Client: The FlgN protein from Planctomycetia presents a long, oily helical surface edged with charges. How does a minibinder cover the greasy side chains while satisfying their polar neighbours?

Target: MSESANVHSVEAIERFRAALAQFEKRMQGALDTLTAELQRANNWLEQDCPHFWKEQEKLAADAVHQAKLDVERCLILAVTDERPACREERAALAVAKNRLTYCHDKKGLVKHWRGVMNHEMFEYSGRIGHLQRILETELPAARAKLQLIVRRVEGYQIERPPDYQEAVPGATRIARDSESSGAAPSPES

Starting binder: MIDEFEKIKKDFFNKKAERFVKLIEEEVKRLKKFIQAIKKDNDDDDDPFKFDFSSVEAILKAVI

Folding the sequences together gives this model.
């Protein structure tokens, strides 16, 4: 293999090592993004949603209580000539009861989705664990093998007896020292 | 030596890159479907998250 062919071979190997590192980084970024989004959904279901609907249920229960008092107060006024129908008060009570039922139903849905989310997090972790091991072991191992190949190619160039036409003698071995040492390969690792 | 490099390159493309990308695409699809199901049942509430599938998809497109 000529010196020019060896340089091109080393360059090709180093480009592929860089491509592997970039692939690893990009895939790790994709996994981190997926995990972060799933964790954000989990935090919302475990903390924000239960807290919100617990407060809404409390407010709705208070509204039902107040609406019941308003109906009762209106019915007390029935001591007058005609017993009032209390239509506005009864309608407000119905609205308040419907809101309370809605809050109860939402609390139930949140509990359901919390259970489903816990299962999905467990399953997700198992599937992603396999991919994470590939990124952490197999790809770094491949990059390490490529580095060893580069070192062997560069070591072969250094240790190989000179087959090339040498410079005209008139220079000592100093000219060979300058030429032979010019390709220092190791800094890229 | 070059034969060893070509083997490593073939093993990567044949055994790992396409499989890895496909598995990530499947996880994106699962997550999208799951988030959509949650949002459907809670569509009257504040959406607690902006799901950024575009970042993952851009990364997947750039891998190959």
């Amino acid at each position: 293999m000529s010196e020019s062919a060896n340089v091109h071979s080393v360059e090709a190997i180093e480009r592929f090592r860089a491509a592997l590192a970039q692939f690893e980084k990009r895939m790790q970024g994709a996994l981190d993004t997926l995990t972060a989004e799933l964790q954000r959904a989990n935090n919302w279901l475990e903390q924000d949603c239960p807290h919100f609907w617990k407060e809404q249920e409390k407010l709705a229960a208070d509204a039902v209580h107040q609406a019941k008092l308003d109906v009762e107060r209106c019915l007390i006024l029935a001591v007058t000539d005609e017993r009032p129908a209390c239509r506005e008060e009864r309608a407000a009570l119905a609205v308040a009861k419907n809101r309370l039922t809605y809050c109860h139903d939402k609390k139930g849905l949140v509990k359901h989705w919390r259970g489903v989310m816990n299962h999905e997090m467990f399953e997700y972790s198992g599937r992603i664990g396999h991919l994470q091991r590939i990124l952490e072991t197999e790809l770094p191992a491949a990059r390490a093998k490529l580095q060893l190949i580069v070192r062997r190619v560069e070591g072969y160039q250094i240790e190989r007896p000179p087959d090339y036409q040498e410079a005209v003698p008139g220079a000592t071995r100093i000219a060979r020292d300058s030429e032979s040492s010019g390709a220092a390969p190791s800094p890229e690792s | 030596m070059i034969d060893e490099f070509e083997k490593i390159k073939k093993d990567f493309f044949n055994k790992k890159a396409e499989r890895f990308v496909k598995l990530i695409e499947e996880e994106v699809k699962r997550l999208k479907k799951f988030i959509q199901a949650i949002k459907k049942d809670n569509d009257d509430d504040d959406d607690p998250f902006k799901f950024d599938f575009s970042s993952v998809e851009a990364i997947l497109k750039a891998v190959i």

Consultant: This one uses a long helix, a loop and a short helix. All structures and outcomes here are computed, not measured. Each trial edits the incumbent, the best binder so far; edited residues are the binder's, and those they touch are the target's.

Client: Loop residue F49 rests against target R40, A41 and W44. Is F49→I predicted to make a better, worse or equivalent binder?

Consultant: Equivalent, so the incumbent stays. Isoleucine loses R40 but keeps A41 and W44, suggesting that an aromatic ring is dispensable here.

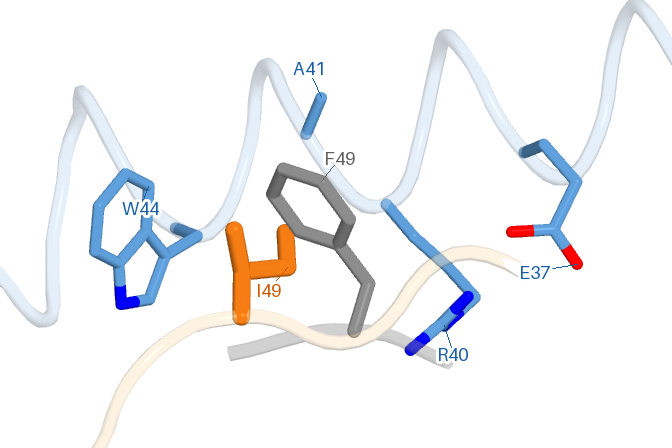
F49→I near target R40, A41 and W44, with the old side chain gray, the new orange and target residues blue. Here and below, any dashes link polar atoms that lie close in one sampled model; a bond that most other predictions lack is treated as absent in the text.

Client: V28, in the long helix, touches target L34; loop residue D45 has no steady partner. How do V28→F and D45→I alter the modelled interaction?

Consultant: It is enhanced, and both edits carry forward. F28 still meets L34, while I45 nestles against target W44, C49, F52 and W53. Binder D44 also gains a salt bridge to target K106. Replacing a charge with hydrocarbon probably suits that aromatic patch, though neither edit is tested alone.

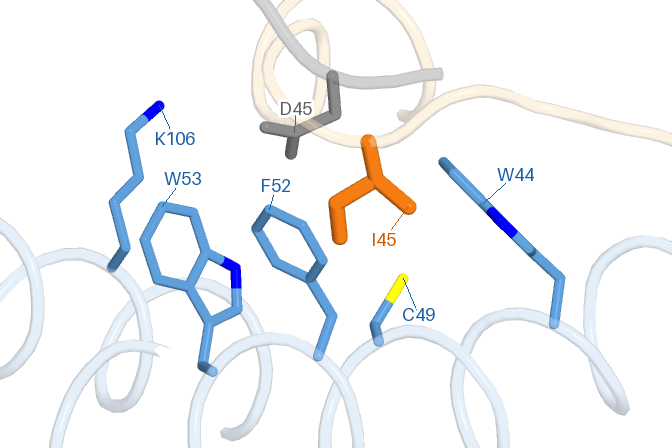
D45→I among target W44, C49, F52 and W53.

Client: In the long helix, E27 pairs with target R127 and touches L34, Y124 and I128; F34 contacts L38, W113, V116, M117 and E120. Up, down or flat: predicted binding after E27→D and F34→T?

Consultant: Down, so both are dropped. D27 keeps only its hold on R127, and T34 merely grazes W113, V116 and E120. Both shorter side chains probably leave hydrophobic surface uncovered.

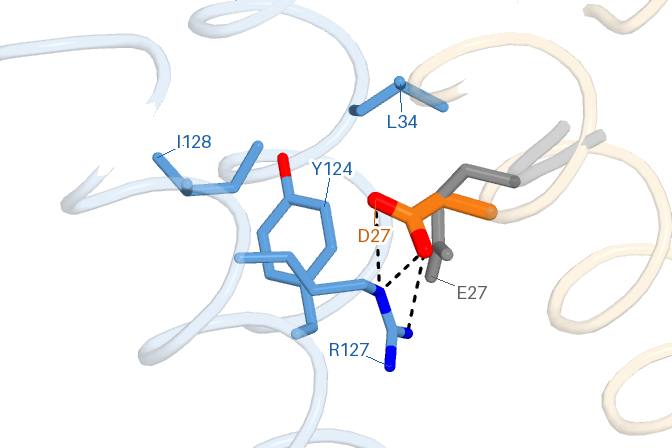
E27→D near target L34, Y124, R127 and I128.

Client: F5, early in the long helix, touches target A12, I13, F16 and L146; I59, in the short helix, touches R26, G29 and A30. With F5→I and I59→N, do you expect better, worse or equivalent?

Consultant: Equivalent, and neither is kept. I5 retains just A12 and I13, and N59 only brushes A30. New contacts elsewhere, including binder I8 with target F16, may compensate.

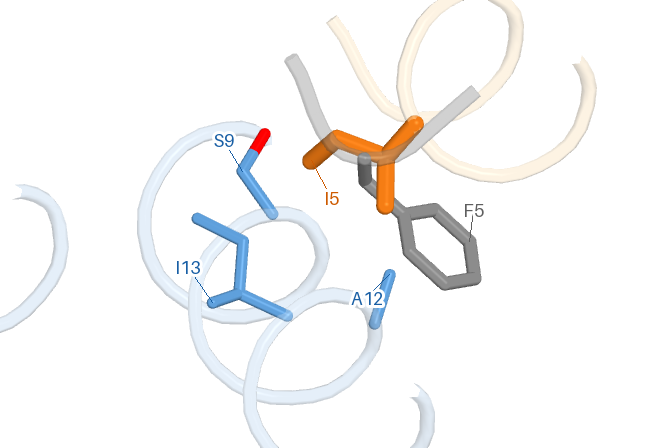
F5→I near target S9, A12 and I13, with the old binder laid onto the new pose.

Client: Helical I8 lies against target K145 and L146. What does I8→L do to the computed interaction?

Consultant: It leaves it essentially unaltered, so I8 stays. Leucine loses K145 but holds L146, plausibly offering similar greasy bulk.

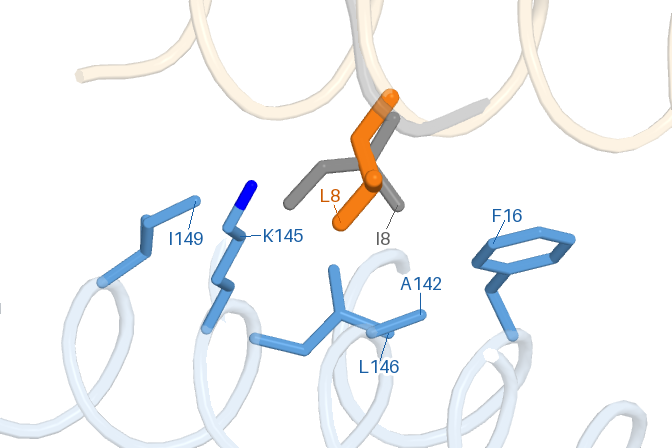
I8→L near target K145, L146 and I149.

Client: In the incumbent, F49 touches only target R40. Is predicted binding up, down or flat after F49→P?

Consultant: Up, and proline joins the incumbent. P49 meets R40 and W44, binder P48 also reaches W44, and binder S55 hydrogen-bonds to target T33. Since isoleucine touches W44 without benefit, the likelier cause is proline restricting the loop to a favorable shape.

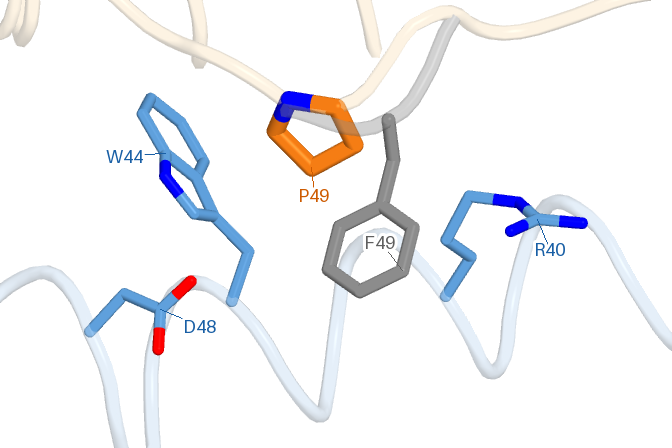
F49→P near target R40, W44 and D48.

Client: Long-helix I38 contacts target W44, L45 and W113, while I59 contacts R26 and A30. Evaluate I38→L with I59→L: better, worse or equivalent?

Consultant: Predicted equivalent, so neither is adopted. L38 keeps the same partners, and L59 trades A30 for M27. Both sites appear to accept a reshaped hydrocarbon.

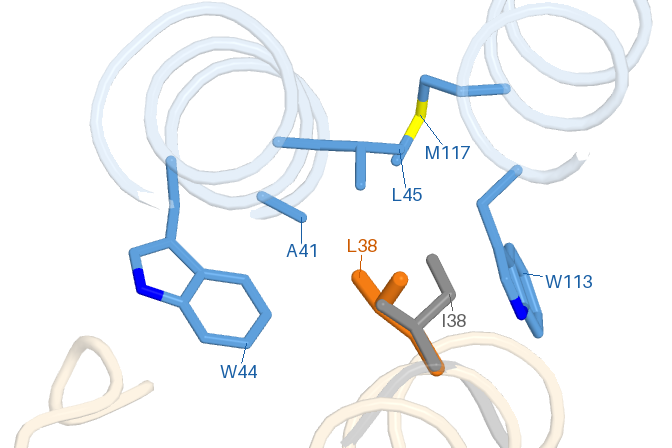
I38→L near target W44, L45 and W113.

Client: I64, at the binder's tail, has no lasting target contact. How does I64→L alter the modelled interaction?

Consultant: Hardly at all, and I64 remains. Leucine finds no partner either, which probably explains it.

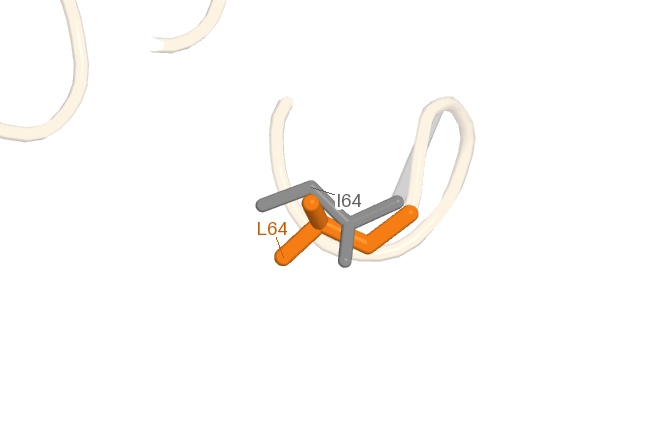
I64→L, with no target residue close enough to draw.

Client: Loop residue P48 leans on target W44, and I59 on R26 and A30. Up, down or flat after P48→S and I59→L?

Consultant: Predicted binding goes down, and both are discarded. Those contacts persist, but hydrogen bonds from binder D52 to target E37 and binder S55 to target T33 vanish. Since I59→L is tolerated in its earlier pairing, a loop loosened by serine is the likelier, though unproven, cause.

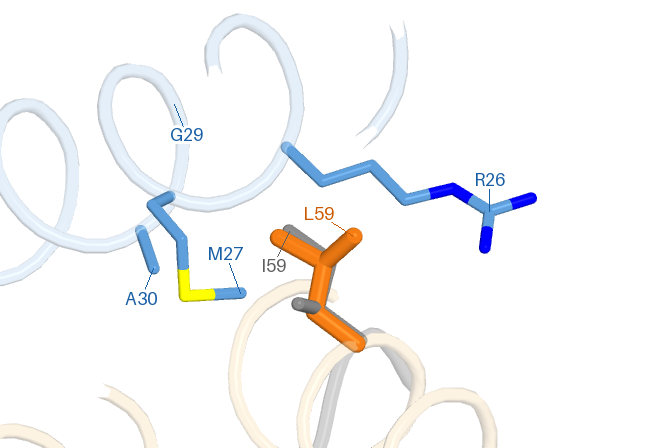
I59→L near target R26, M27 and A30.

Client: I8 still touches target K145 and L146. On this incumbent, is I8→L better, worse or equivalent?

Consultant: Equivalent by prediction, so it is not kept. Leucine holds both partners this time, and the two isomers look interchangeable.

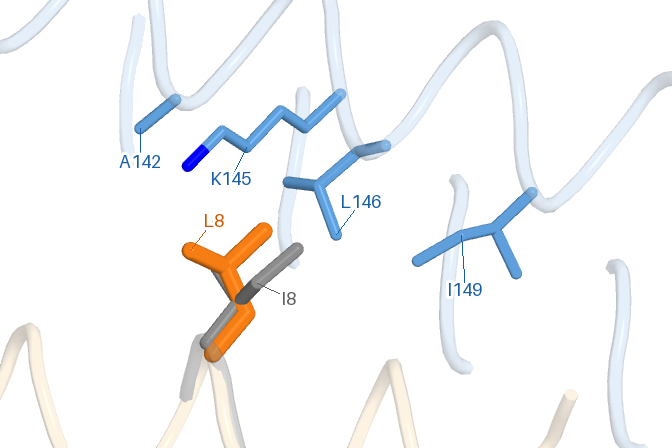
I8→L beside target A142, K145, L146 and I149.

Client: D41, near the long helix's end, touches target L109 and hydrogen-bonds to W113, with a backbone hydrogen bond to K106. Loop residue D44 touches W53, hydrogen-bonds to Y102 and pairs with K106. How do D41→K and D44→E alter the interaction?

Consultant: It is predicted to be greatly diminished, so both aspartates stay. K41 loses L109 and the W113 hydrogen bond. E44 keeps W53 and the Y102 bond and adds F52, but pairs with target R99 instead of K106. Placing a positive charge near K106 while removing its salt bridge probably disrupts this polar cluster.

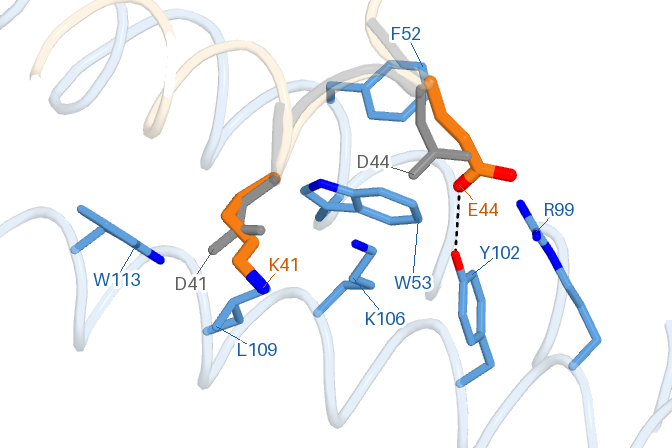
D41→K and D44→E near target R99, Y102, K106 and W113.

Client: E4, at the long helix's start, touches target I149. Up, down or flat: expected binding after E4→D?

Consultant: Flat, so E4 stays. The shorter aspartate scarcely reaches I149, suggesting this contact matters little.

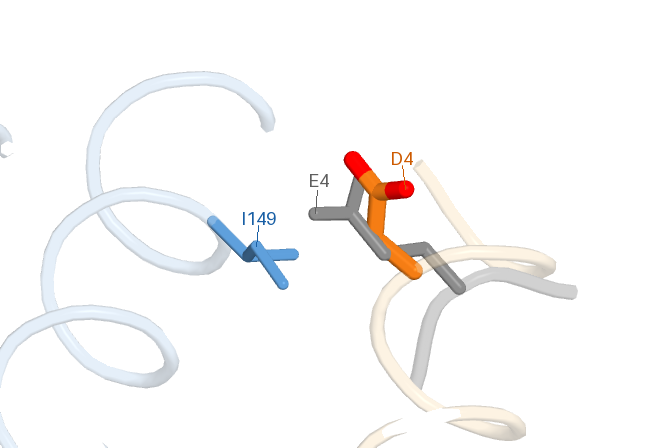
E4→D beside target I149.

Client: D41 engages target K106, L109 and W113. Is D41→I alone predicted to be better, worse or equivalent?

Consultant: Worse, and it is dropped. Isoleucine keeps the backbone bond to K106 and still touches W113, but loses L109 and cannot accept a hydrogen bond from the tryptophan's NH. Lysine shares those losses, suggesting that the position needs a small acceptor.

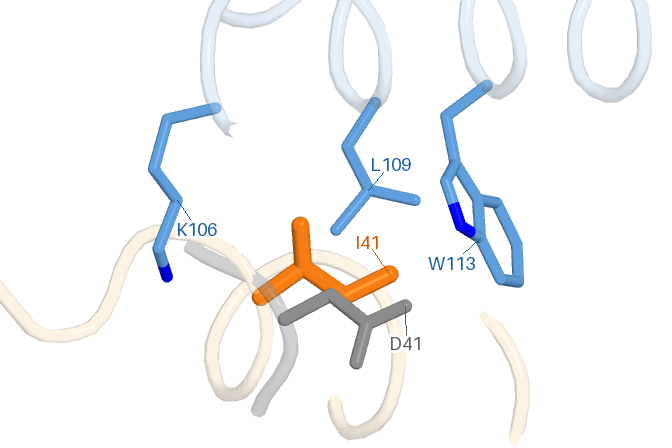
D41→I near target K106, L109 and W113.

Client: Helical K16 forms a salt bridge with target E138. How does K16→L change the computed interaction?

Consultant: It is about the same, and K16 remains. Leucine reaches target I134 and L139 instead, so hydrophobic contact may offset the lost charge pair.

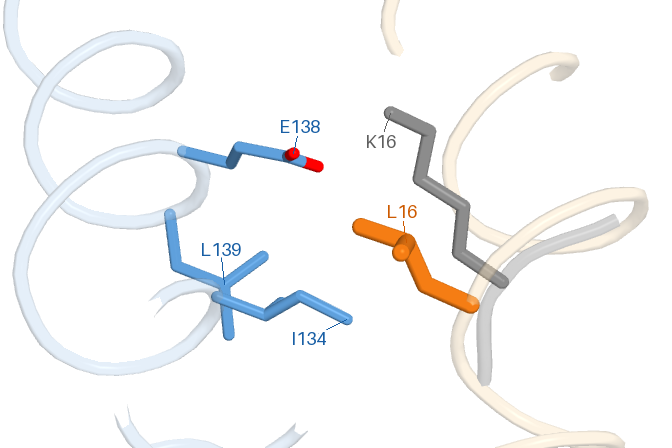
K16→L near target I134, E138 and L139.

Client: N42, ending the long helix, touches target W44; P49 touches R40 and W44. Up, down or flat: modelled binding after N42→Y and P49→Y?

Consultant: Far down, so neither survives. Y42 spreads over target W44, C49, W53, K106 and L109, Y49 meets A41 and W44, and both hydrogen-bond to the target's backbone. However, binder I35, A37 and I45 lose target A41, W113 and C49, respectively. The added contacts don't explain the fall; crowding or the loss of proline's rigidity might.

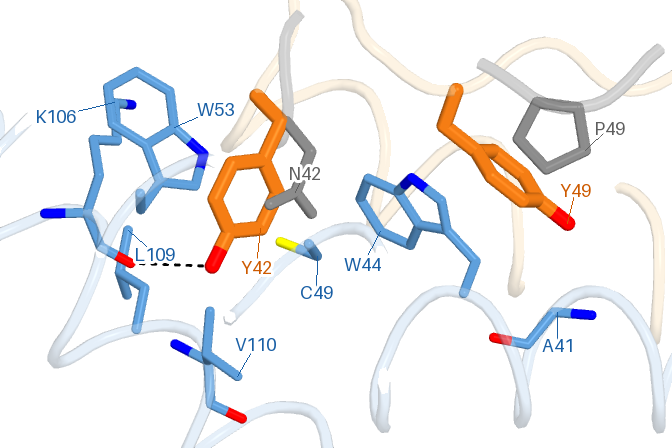
N42→Y and P49→Y near target A41, W44, W53 and K106.

Client: Loop residue F51 lies across target E37, R40 and A41. Evaluate F51→I: better, worse or equivalent?

Consultant: Predicted worse, so F51 stays. Isoleucine keeps E37 and A41 but loses R40, perhaps because arginine lies better against a broad aromatic face.

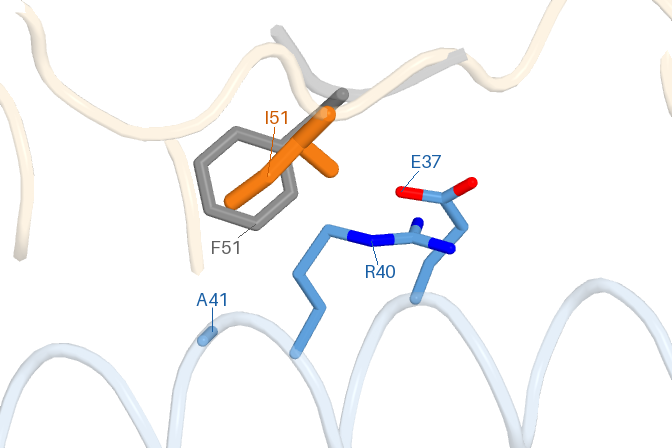
F51→I near target E37, R40 and A41.

Client: Which design is best overall?

Consultant: The one carrying V28→F, D45→I and F49→P. It is predicted to bind far better than the start, with a confidently modelled interface.

Final binder: MIDEFEKIKKDFFNKKAERFVKLIEEEFKRLKKFIQAIKKDNDDIDDPPKFDFSSVEAILKAVI

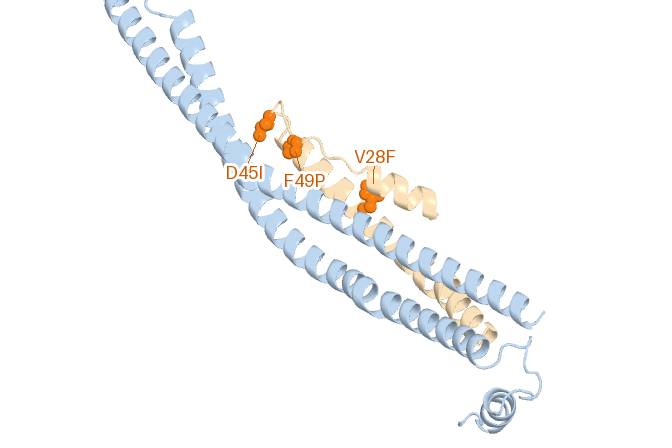
The final complex, with the target pale blue, the binder pale orange and side chains changed from the start as orange spheres.

Client: What does this target want from a binder?

Consultant: The predictions favor a long hydrophobic face, where binder F12, F20, I24, L31, F34 and I38 cover the target's helices and E27 pairs with target R127, though several of these go untested. They favor hydrophobic F28 and I45, taken together, with I45 on the patch around target W44. In the binder's loop they prefer prolines at 48 and 49 and an aromatic at 51, while aspartates at 41 and 44 satisfy target W113, K106 and Y102.

They disfavor shortening binder 27 and 34 together, removing the hydrogen-bond acceptor at 41, and putting tyrosines at both 42 and 49. Swapping isoleucine for leucine brings no predicted gain wherever it is tried.